Q: The target is the preprotein translocase subunit SecB from Bacteroidales: MKNKKSDFKEISISLKKIQDCKFYYNLDFKCNQESLKEDKLPYNVIVKYFLSYELEEDLFYINISIIYEEKDNPILEAENRFTFHIKELKKLIKVQSSTSFALEVDFLPTLINVAIGTMRGIIFSRTGSSSLSDYPLPMISMNELTPTDQ

The starting binder is a nanobody: QVQLQESGGGLVQAGGSLRLTCALSERTDILLSMGWFRQPPGKEREFVASLNWIFGSTHYTDSVKGRFTISRDNAENTLYLQMNSLKTEDTAVYYCAAGNSVSSRRAKYYDYWGQGTQVTVSS

Predicted structure:
């Protein structure tokens, strides 16, 4: 039995704020219930991230943008900004340029998964009376959001 | 602003191999997905392969699966496409692309593009 201590114990992270940035849903879209029963979505799901920080206040920002589209027709677009407080953030980030930084600790996947989970709830809540209500945003760890052909 | 520069294209016999290189002007964790697209003569640009920085996932179009390998070198800010068992239908201009979306096959979700490198496969 081995008790391995690591640096994850040194990282204090809290979610401070969730801000609405954009929400669009095409009310005319109709899901084909038969195709959805085969675990294959009739639309593409695109997940986009925007990362930024404020070192003076130890703040780390993640904007998550979720897009559902059928070919070139947008079905849904949702974007929210997540503000995390990360104690001693300047020790975890190496600024490389005005558009570039690197992380010293692999905390980013955890924060992205928290944000995606929250986006799932937001989308569910706002589309609950629609044909999308039975088909939540997929789990990121399950499929790594593999694009579909069409 | 991030800039991408492809290299490693050229003329190669069918069955041969090439390794394409895409150098980024600087390393960035904001650019979370990298990809390769190609434009065959007289055809539209098409997806070849993509790699997600965060999740490590890779995706390939069916016609290159098992022959091409996308990879990266974090220390050198470089993306690679290893192309083995090349066929004449692989002849195209190959483009490196980067964006902040998860493994998209759609060119419009990539924000940064290289100038392209020509790959010609002769029989």
């Amino acid at each position: 039995m081995k008790n391995k201590k690591s640096d994850f114990k040194e990282i204090s992270i809290s979610l401070k704020k969730i801000q609405d940035c954009k929400f669009y849903y095409n009310l005319d879209f109709k899901c084909n219930q038969e195709s959805l029963k085969e675990d294959k979505l009739p639309y593409n799901v695109i997940v986009k991230y925007f990362l930024s920080y404020e070192l003076e206040e130890d703040l780390f920002y993640i904007n998550i943008s979720i897009i559902y589209e059928e070919k070139d027709n947008p079905i849904l677009e949702a974007e929210n900004r997540f503000t995390f407080h990360i104690k001693e953030l300047k020790k975890l980030i190496k600024v490389q340029s005005s558009t570039s930084f690197a992380l010293e600790v692999d905390f980013l996947p955890t924060l992205i998964n928290v944000a995606i989970g929250t986006m799932r709830g937001i989308i569910f809540s706002r589309t609950g009376s629609s044909s999308l209500s039975d088909y939540p945003l997929p789990m990121i760890s399950m499929n790594e959001l593999t694009p579909t052909d069409q | 602003q991030v800039q991408l520069q492809e290299s490693g294209g050229g003329l190669v016999q069918a069955g041969g191999s090439l390794r394409l290189t895409c150098a980024l002007s600087e390393r960035t964790d904001i650019l979370l997905s990298m990809g390769w697209f190609r434009q065959p003569p007289g055809k539209e640009r098409e997806f070849v392969a993509s790699l997600n920085w965060i999740f490590g996932s890779t995706h390939y179009t069916d016609s290159v699966k098992g022959r091409f390998t996308i990879s990266r070198d974090n220390a050198e800010n470089t993306l690679y496409l290893q192309m083995n068992s090349l066929k004449t239908e692989d002849t195209a201009v190959y483009y490196c692309a980067a964006g902040n979306s998860v493994s998209s096959r759609r060119a419009k979700y990539y924000d940064y593009w290289g100038q392209g490198t020509q790959v010609t496969v002769s029989s």

How does it sit on the target?

A: It has no reliably predicted position. Every structure and every effect on binding discussed here comes from computation, not measurement. Residues are numbered sequentially along each chain, not by an antibody scheme.

Q: The first candidate is F55S, in the binder's CDR2, where F55 has no dependable contacts. Say whether it raises predicted binding.

A: It doesn't; it lowers it. The binder still finds no settled position, so contacts cannot explain the drop. The starting design remains the parent sequence, the best so far.

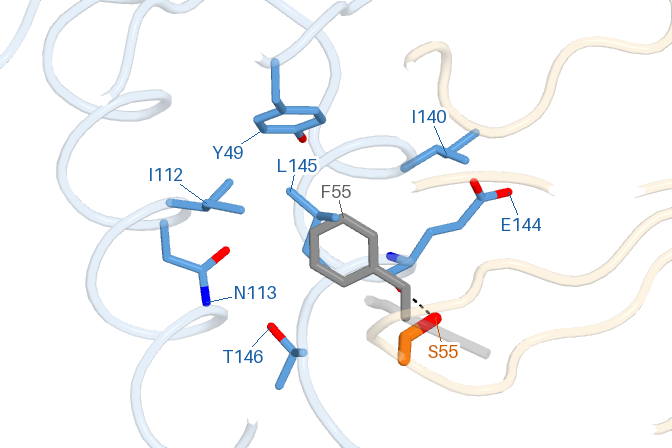
F55S near target I112, N113 and I140, with the old side chain gray, the new one orange and target residues blue. In every panel, a dashed line is a polar contact in that particular model; a bond that most other predictions lack is treated as absent in the text.

Q: I30 in CDR1 also lacks definite partners. True or false: with I30N, the binder is predicted to bind less well than the parent sequence.

A: False; it is predicted to bind better, and I30N is kept. The binder now settles, with N30 against target strand residues F50 and L51 and hydrogen-bonded to the L51 backbone. An amide can satisfy an exposed strand edge as isoleucine cannot, which probably anchors the loop.

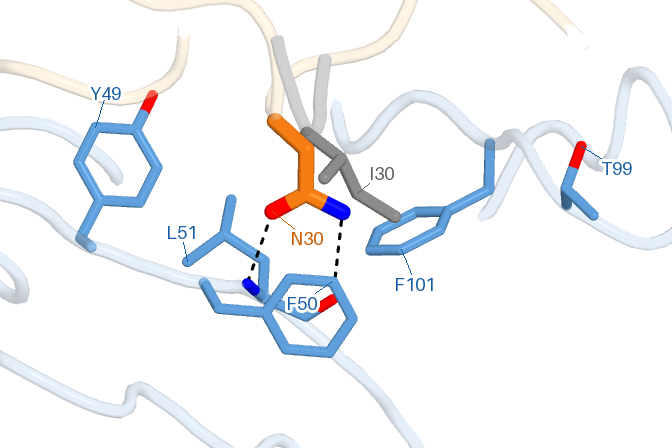
I30N beside target F50 and L51.

Q: I54 in CDR2 rests on target Y49 and P109. Statement: I54Y would impair recognition of the target. True?

A: True, predicted recognition is impaired, and I54 stays. The binder's placement becomes uncertain again. Tyrosine may be too bulky for this spot between strand and helix.

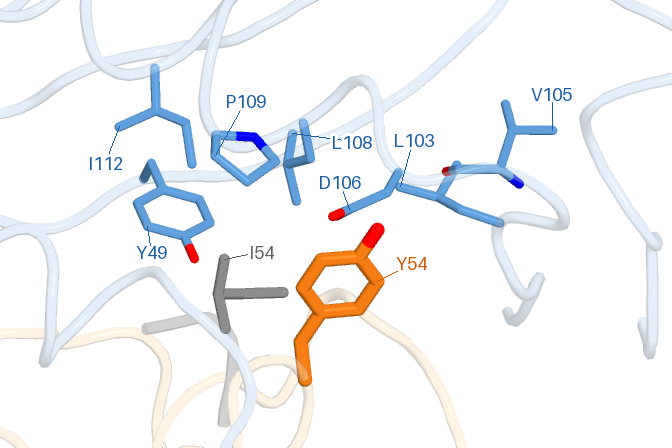
I54Y near target Y49, L108 and P109.

Q: S104 in CDR3 only grazes target I46 and T146. State how S104T alters the interaction.

A: It leaves the predicted interaction essentially unaltered, so it is not adopted. Threonine leans on target T146, but an extra methyl against a loop apparently adds little.

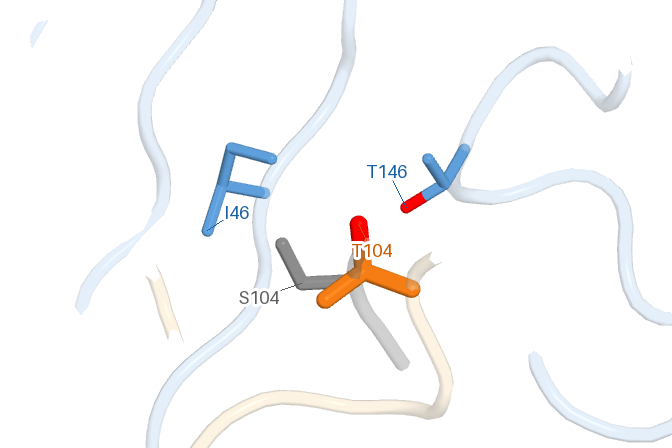
S104T with target I46 and T146.

Q: Back to binder I54, on target Y49 and P109: does I54M make this a weaker binder?

A: Yes, a weaker one is predicted, and isoleucine stays. Methionine touches L108, P109 and I112 on the target helix but leaves Y49. Together with the tyrosine result, this suggests a compact, branched side chain fits best.

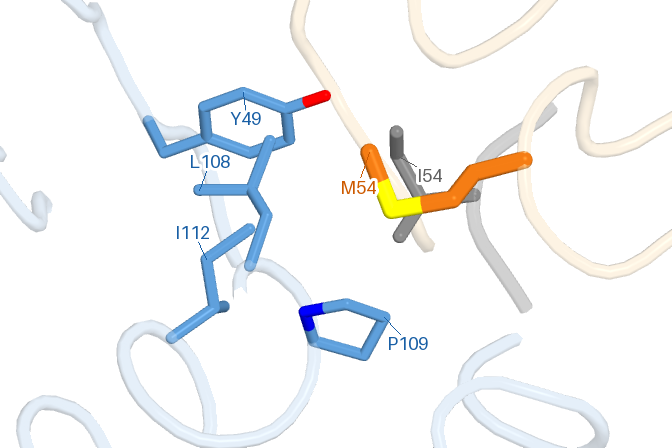
I54M among target Y49, L108, P109 and I112.

Q: In CDR3, S101 brushes target I46, V47 and K48, while V102 lies against target V47 and pairs with it backbone to backbone. Does the S101Q/V102Y variant retain less affinity than the parent sequence?

A: Yes, it is predicted to retain less, and is dropped. No trustworthy binding position emerges. Two larger side chains may crowd the strand pairing, though neither can be blamed individually.

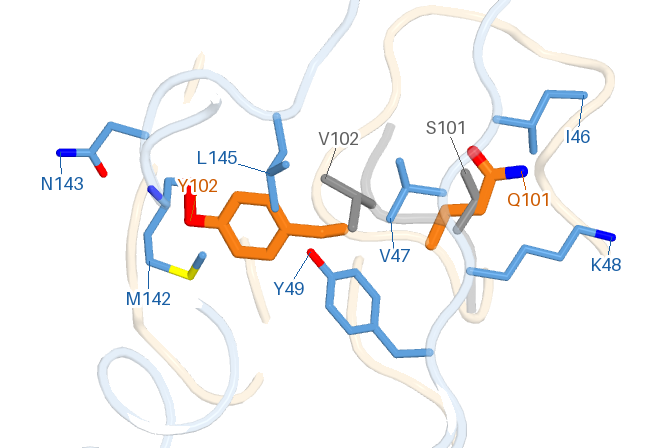
S101Q/V102Y along target I46, V47, K48 and Y49.

Q: Binder N30 holds target F50 and L51, and binder F55 now sits on the helix at target P109 and N113. Say whether N30S/F55L raises predicted binding.

A: It doesn't; it lowers it sharply, and both are discarded. The binder loses its defined placement. Removing the CDR1 amide or the CDR2 ring could each be responsible; this candidate cannot separate them.

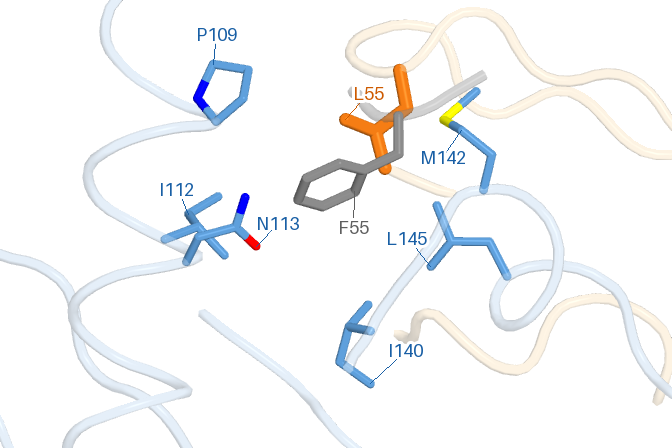
The F55L substitution near target P109, I112, N113 and I140.

Q: In CDR3, N100 hydrogen-bonds to the target Y49 backbone through both its main chain and its side chain, and K108 forms salt bridges with target E69 and D72. True or false: N100Y/K108R is predicted to bind less well than the parent sequence.

A: True, the prediction worsens, so neither is kept. Y100 retains only the main-chain bond, and R108 reaches E69 but not D72. CDR1 also loses contacts, including a salt bridge from R27 to target E104. These losses plausibly explain the decline, but either substitution could be the cause.

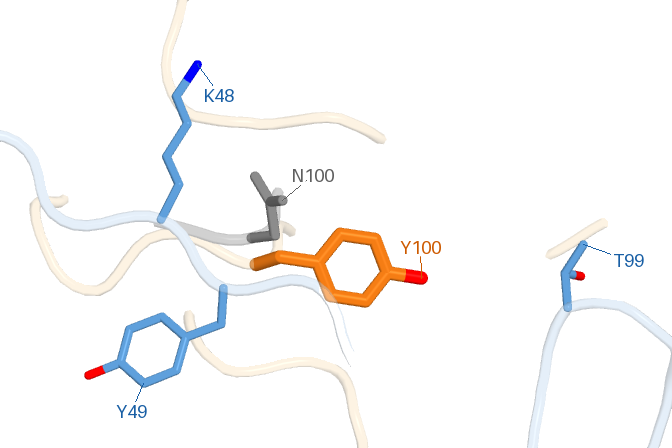
The N100Y substitution beside target K48, Y49 and T99.

Q: Binder S101 makes only glancing contact with target I46, V47 and K48. Statement: S101V would impair recognition. True?

A: Not true; predicted recognition improves, and S101V joins the parent sequence. Valine rests on target K48, while binder R27 gains target A102 and binder H59 gains target L145. Valine favors extended backbones and suits lysine's hydrocarbon stem, so it may steady the pairing.

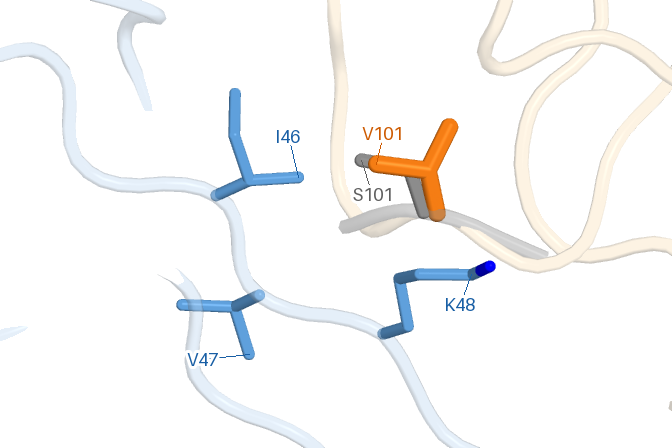
S101V beside target I46, V47 and K48.

Q: T28 in CDR1 lies against target S100. State how T28D alters the interaction.

A: The predicted interaction is enhanced, and T28D is carried forward. Aspartate keeps the same partner, but its neighbors rearrange. Binder D29 and L32 gain backbone hydrogen bonds to target Y49, while binder E26 loses its contact with target S100 and R27 loses its bonds to target Q96 and S100. The benefit probably comes from repositioning the loop.

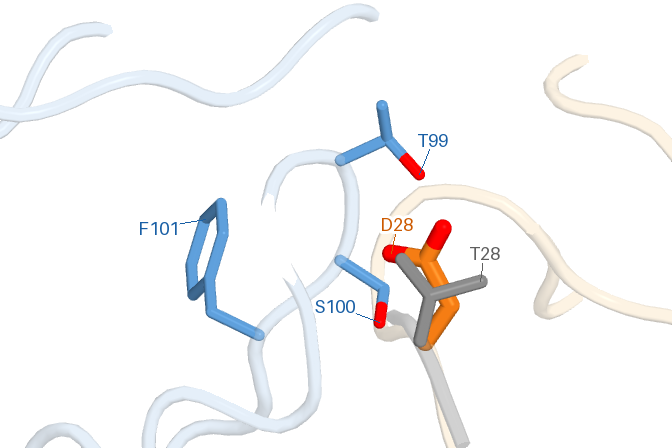
T28D near target T99, S100 and F101.

Q: Binder V101 touches target K48, and binder V102 pairs with and rests on target V47. Does V101A/V102L make this a weaker binder?

A: Not weaker; stronger, in fact, by prediction, and both are kept. A101 hardly touches the strand, and binder R105 loses target P147. L102, however, preserves the backbone pairing and reaches target Y49 as well as V47. Fuller hydrophobic contact is a plausible reason, though the gain belongs to the pair.

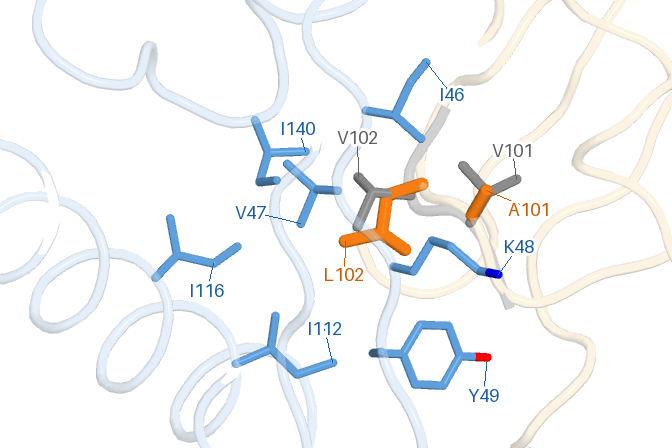
V101A/V102L near target V47, K48 and Y49.

Q: Binder N30 still contacts target F50 and L51 and bonds to the L51 backbone. Does the variant with N30S alone retain less affinity than the parent sequence?

A: Yes, far less is predicted, so N30 stays. Serine touches target L51 and F101 but lacks the hydrogen bond. Binder D29 and I54 lose target Y49, and F55 loses target I112; new contacts from binder L32 and R105 do not compensate. Serine is probably too short to replace the amide. This substitution could also account for the earlier N30S/F55L drop.

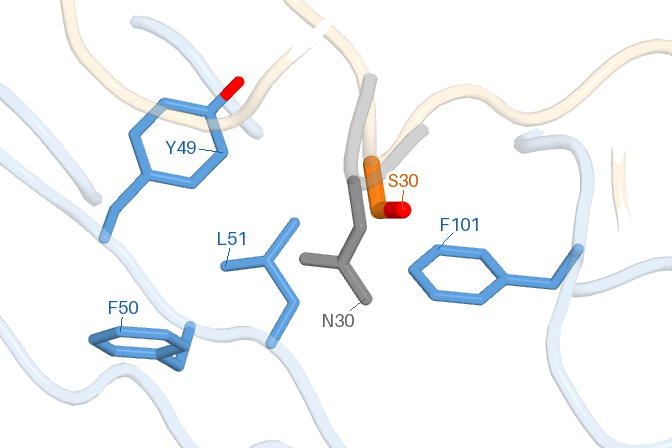
N30S near target F50, L51 and F101.

Q: H59 in CDR2 has no consistent target contact in the current parent sequence. Say whether H59K raises predicted binding.

A: It doesn't; predicted binding is about flat, and H59 remains. Lysine finds no lasting partner either, suggesting that this position is peripheral.

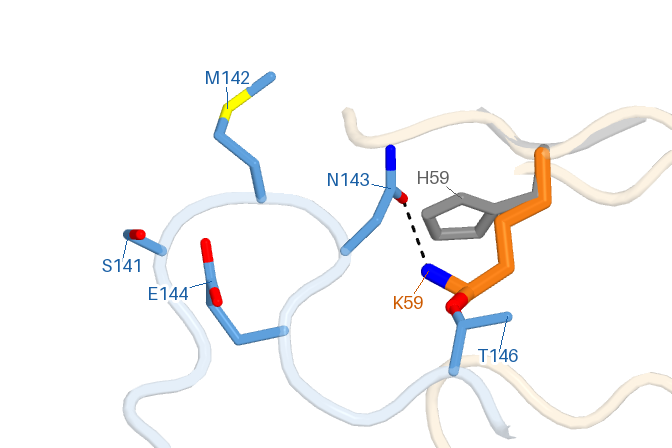
H59K near target M142, N143 and E144.

Q: Binder L102 pairs with target V47 and nestles against V47 and Y49. True or false: with L102I, the binder is predicted to bind less well.

A: False; it is predicted to bind about as well, and leucine is retained. Isoleucine keeps those contacts and adds target I140, while binder R105 shifts from target T146 to P147. This hydrophobic patch seems to accept either isomer.

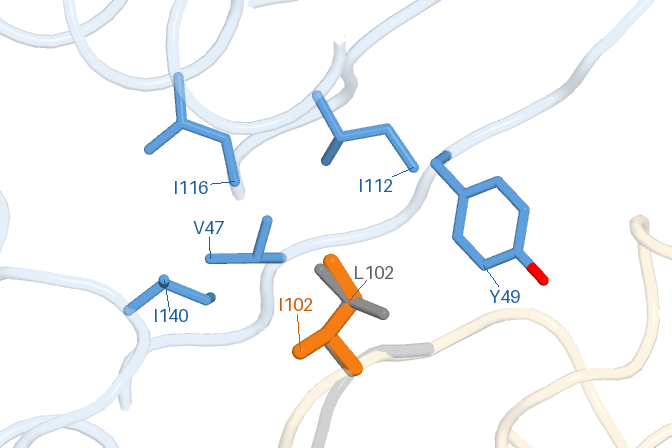
L102I among target V47, Y49 and I140.

Q: L32 in CDR1 hydrogen-bonds through its backbone to target Y49. Statement: L32M would impair recognition. True?

A: Not true; predicted recognition stays roughly steady, and the parent sequence stands. Methionine makes the same bond, as expected of a main-chain contact. Binder R105 loses target T146 at little apparent cost.

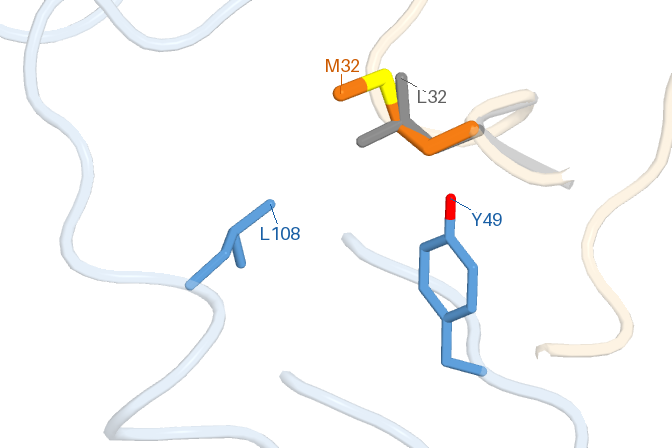
L32M near target Y49 and L108.

Q: R105 in CDR3 leans on target T146. State how R105Y alters the interaction.

A: The predicted interaction is practically unchanged, and R105 stays. Tyrosine touches target T148 instead. Trading one contact for another on the target's C-terminal tail seems to matter little.

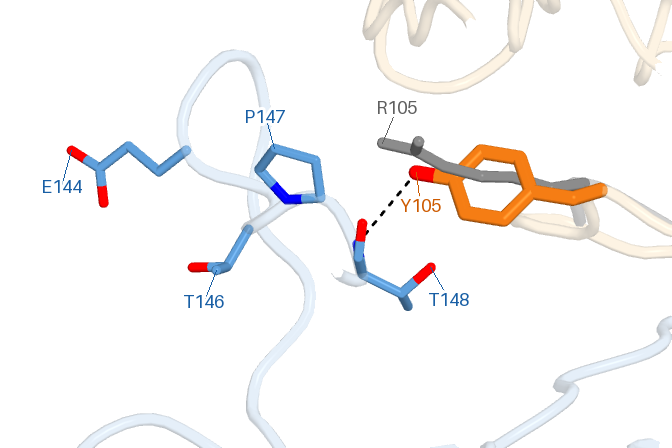
R105Y near target T146, P147 and T148.

Q: Binder L102 covers target V47 and Y49 and pairs with the V47 backbone. Does L102K make this a weaker binder?

A: Yes, a much weaker one by prediction, and it is rejected. The backbone bond survives, but lysine leaves the V47 and Y49 side chains for target M142. Binder F55 loses target N113 and I140, and binder N100 no longer rests on Y49, although L32 now does. A charged group likely cannot settle into this hydrophobic patch.

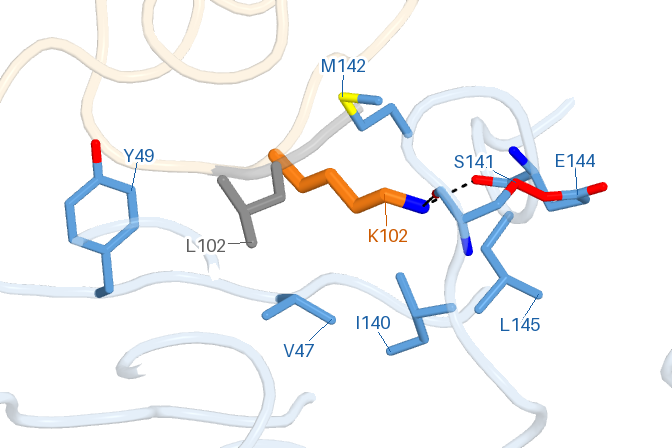
L102K near target V47, Y49 and M142.

Q: Which design is best overall?

A: The one carrying T28D/I30N/S101A/V102L, which has a confidently modelled interface and is predicted to bind far better than the start: QVQLQESGGGLVQAGGSLRLTCALSERDDNLLSMGWFRQPPGKEREFVASLNWIFGSTHYTDSVKGRFTISRDNAENTLYLQMNSLKTEDTAVYYCAAGNALSSRRAKYYDYWGQGTQVTVSS

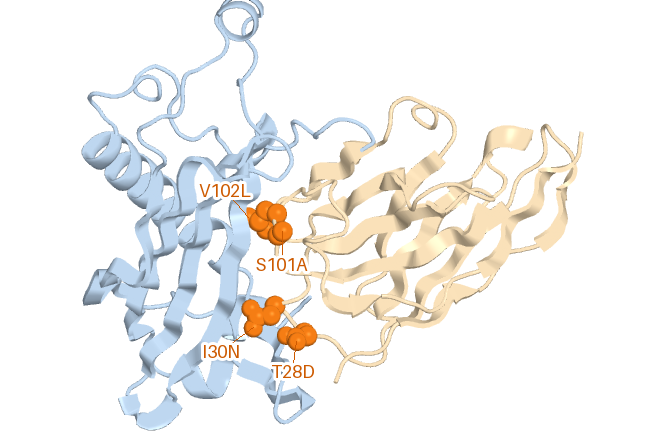
The whole final complex, with the target pale blue, the binder pale orange and the side chains that differ from the start as orange spheres.

Q: What does this target want from a binder?

A: The predictions favor hydrogen bonding along the target strand from V47 to L51. Binder N100 and L102 pair with it backbone to backbone, D29 and L32 bond to target Y49, and N30 bonds to the L51 backbone. Binder position 30 favors asparagine over isoleucine or serine, and aspartate at 28 seems to help arrange that loop.

They also favor hydrophobic cover beside the strand: leucine or isoleucine at binder 102, next to a small nonpolar residue at 101, and isoleucine at 54, spanning target Y49 and the helix. Binder F55 rests on target P109, I112, N113 and I140, though the evidence for needing its ring is less direct. Binder R106 and K108 supply positive charge for the target's acidic patch at E69 and D72, but neither is tested alone.

Binder positions 32, 59, 104 and 105 tolerate the substitutions tried without predicted gain. The predictions argue against lysine at 102, serine at 30 or 55, and tyrosine or methionine at 54, and, less certainly, against bulky residues at 100 to 102.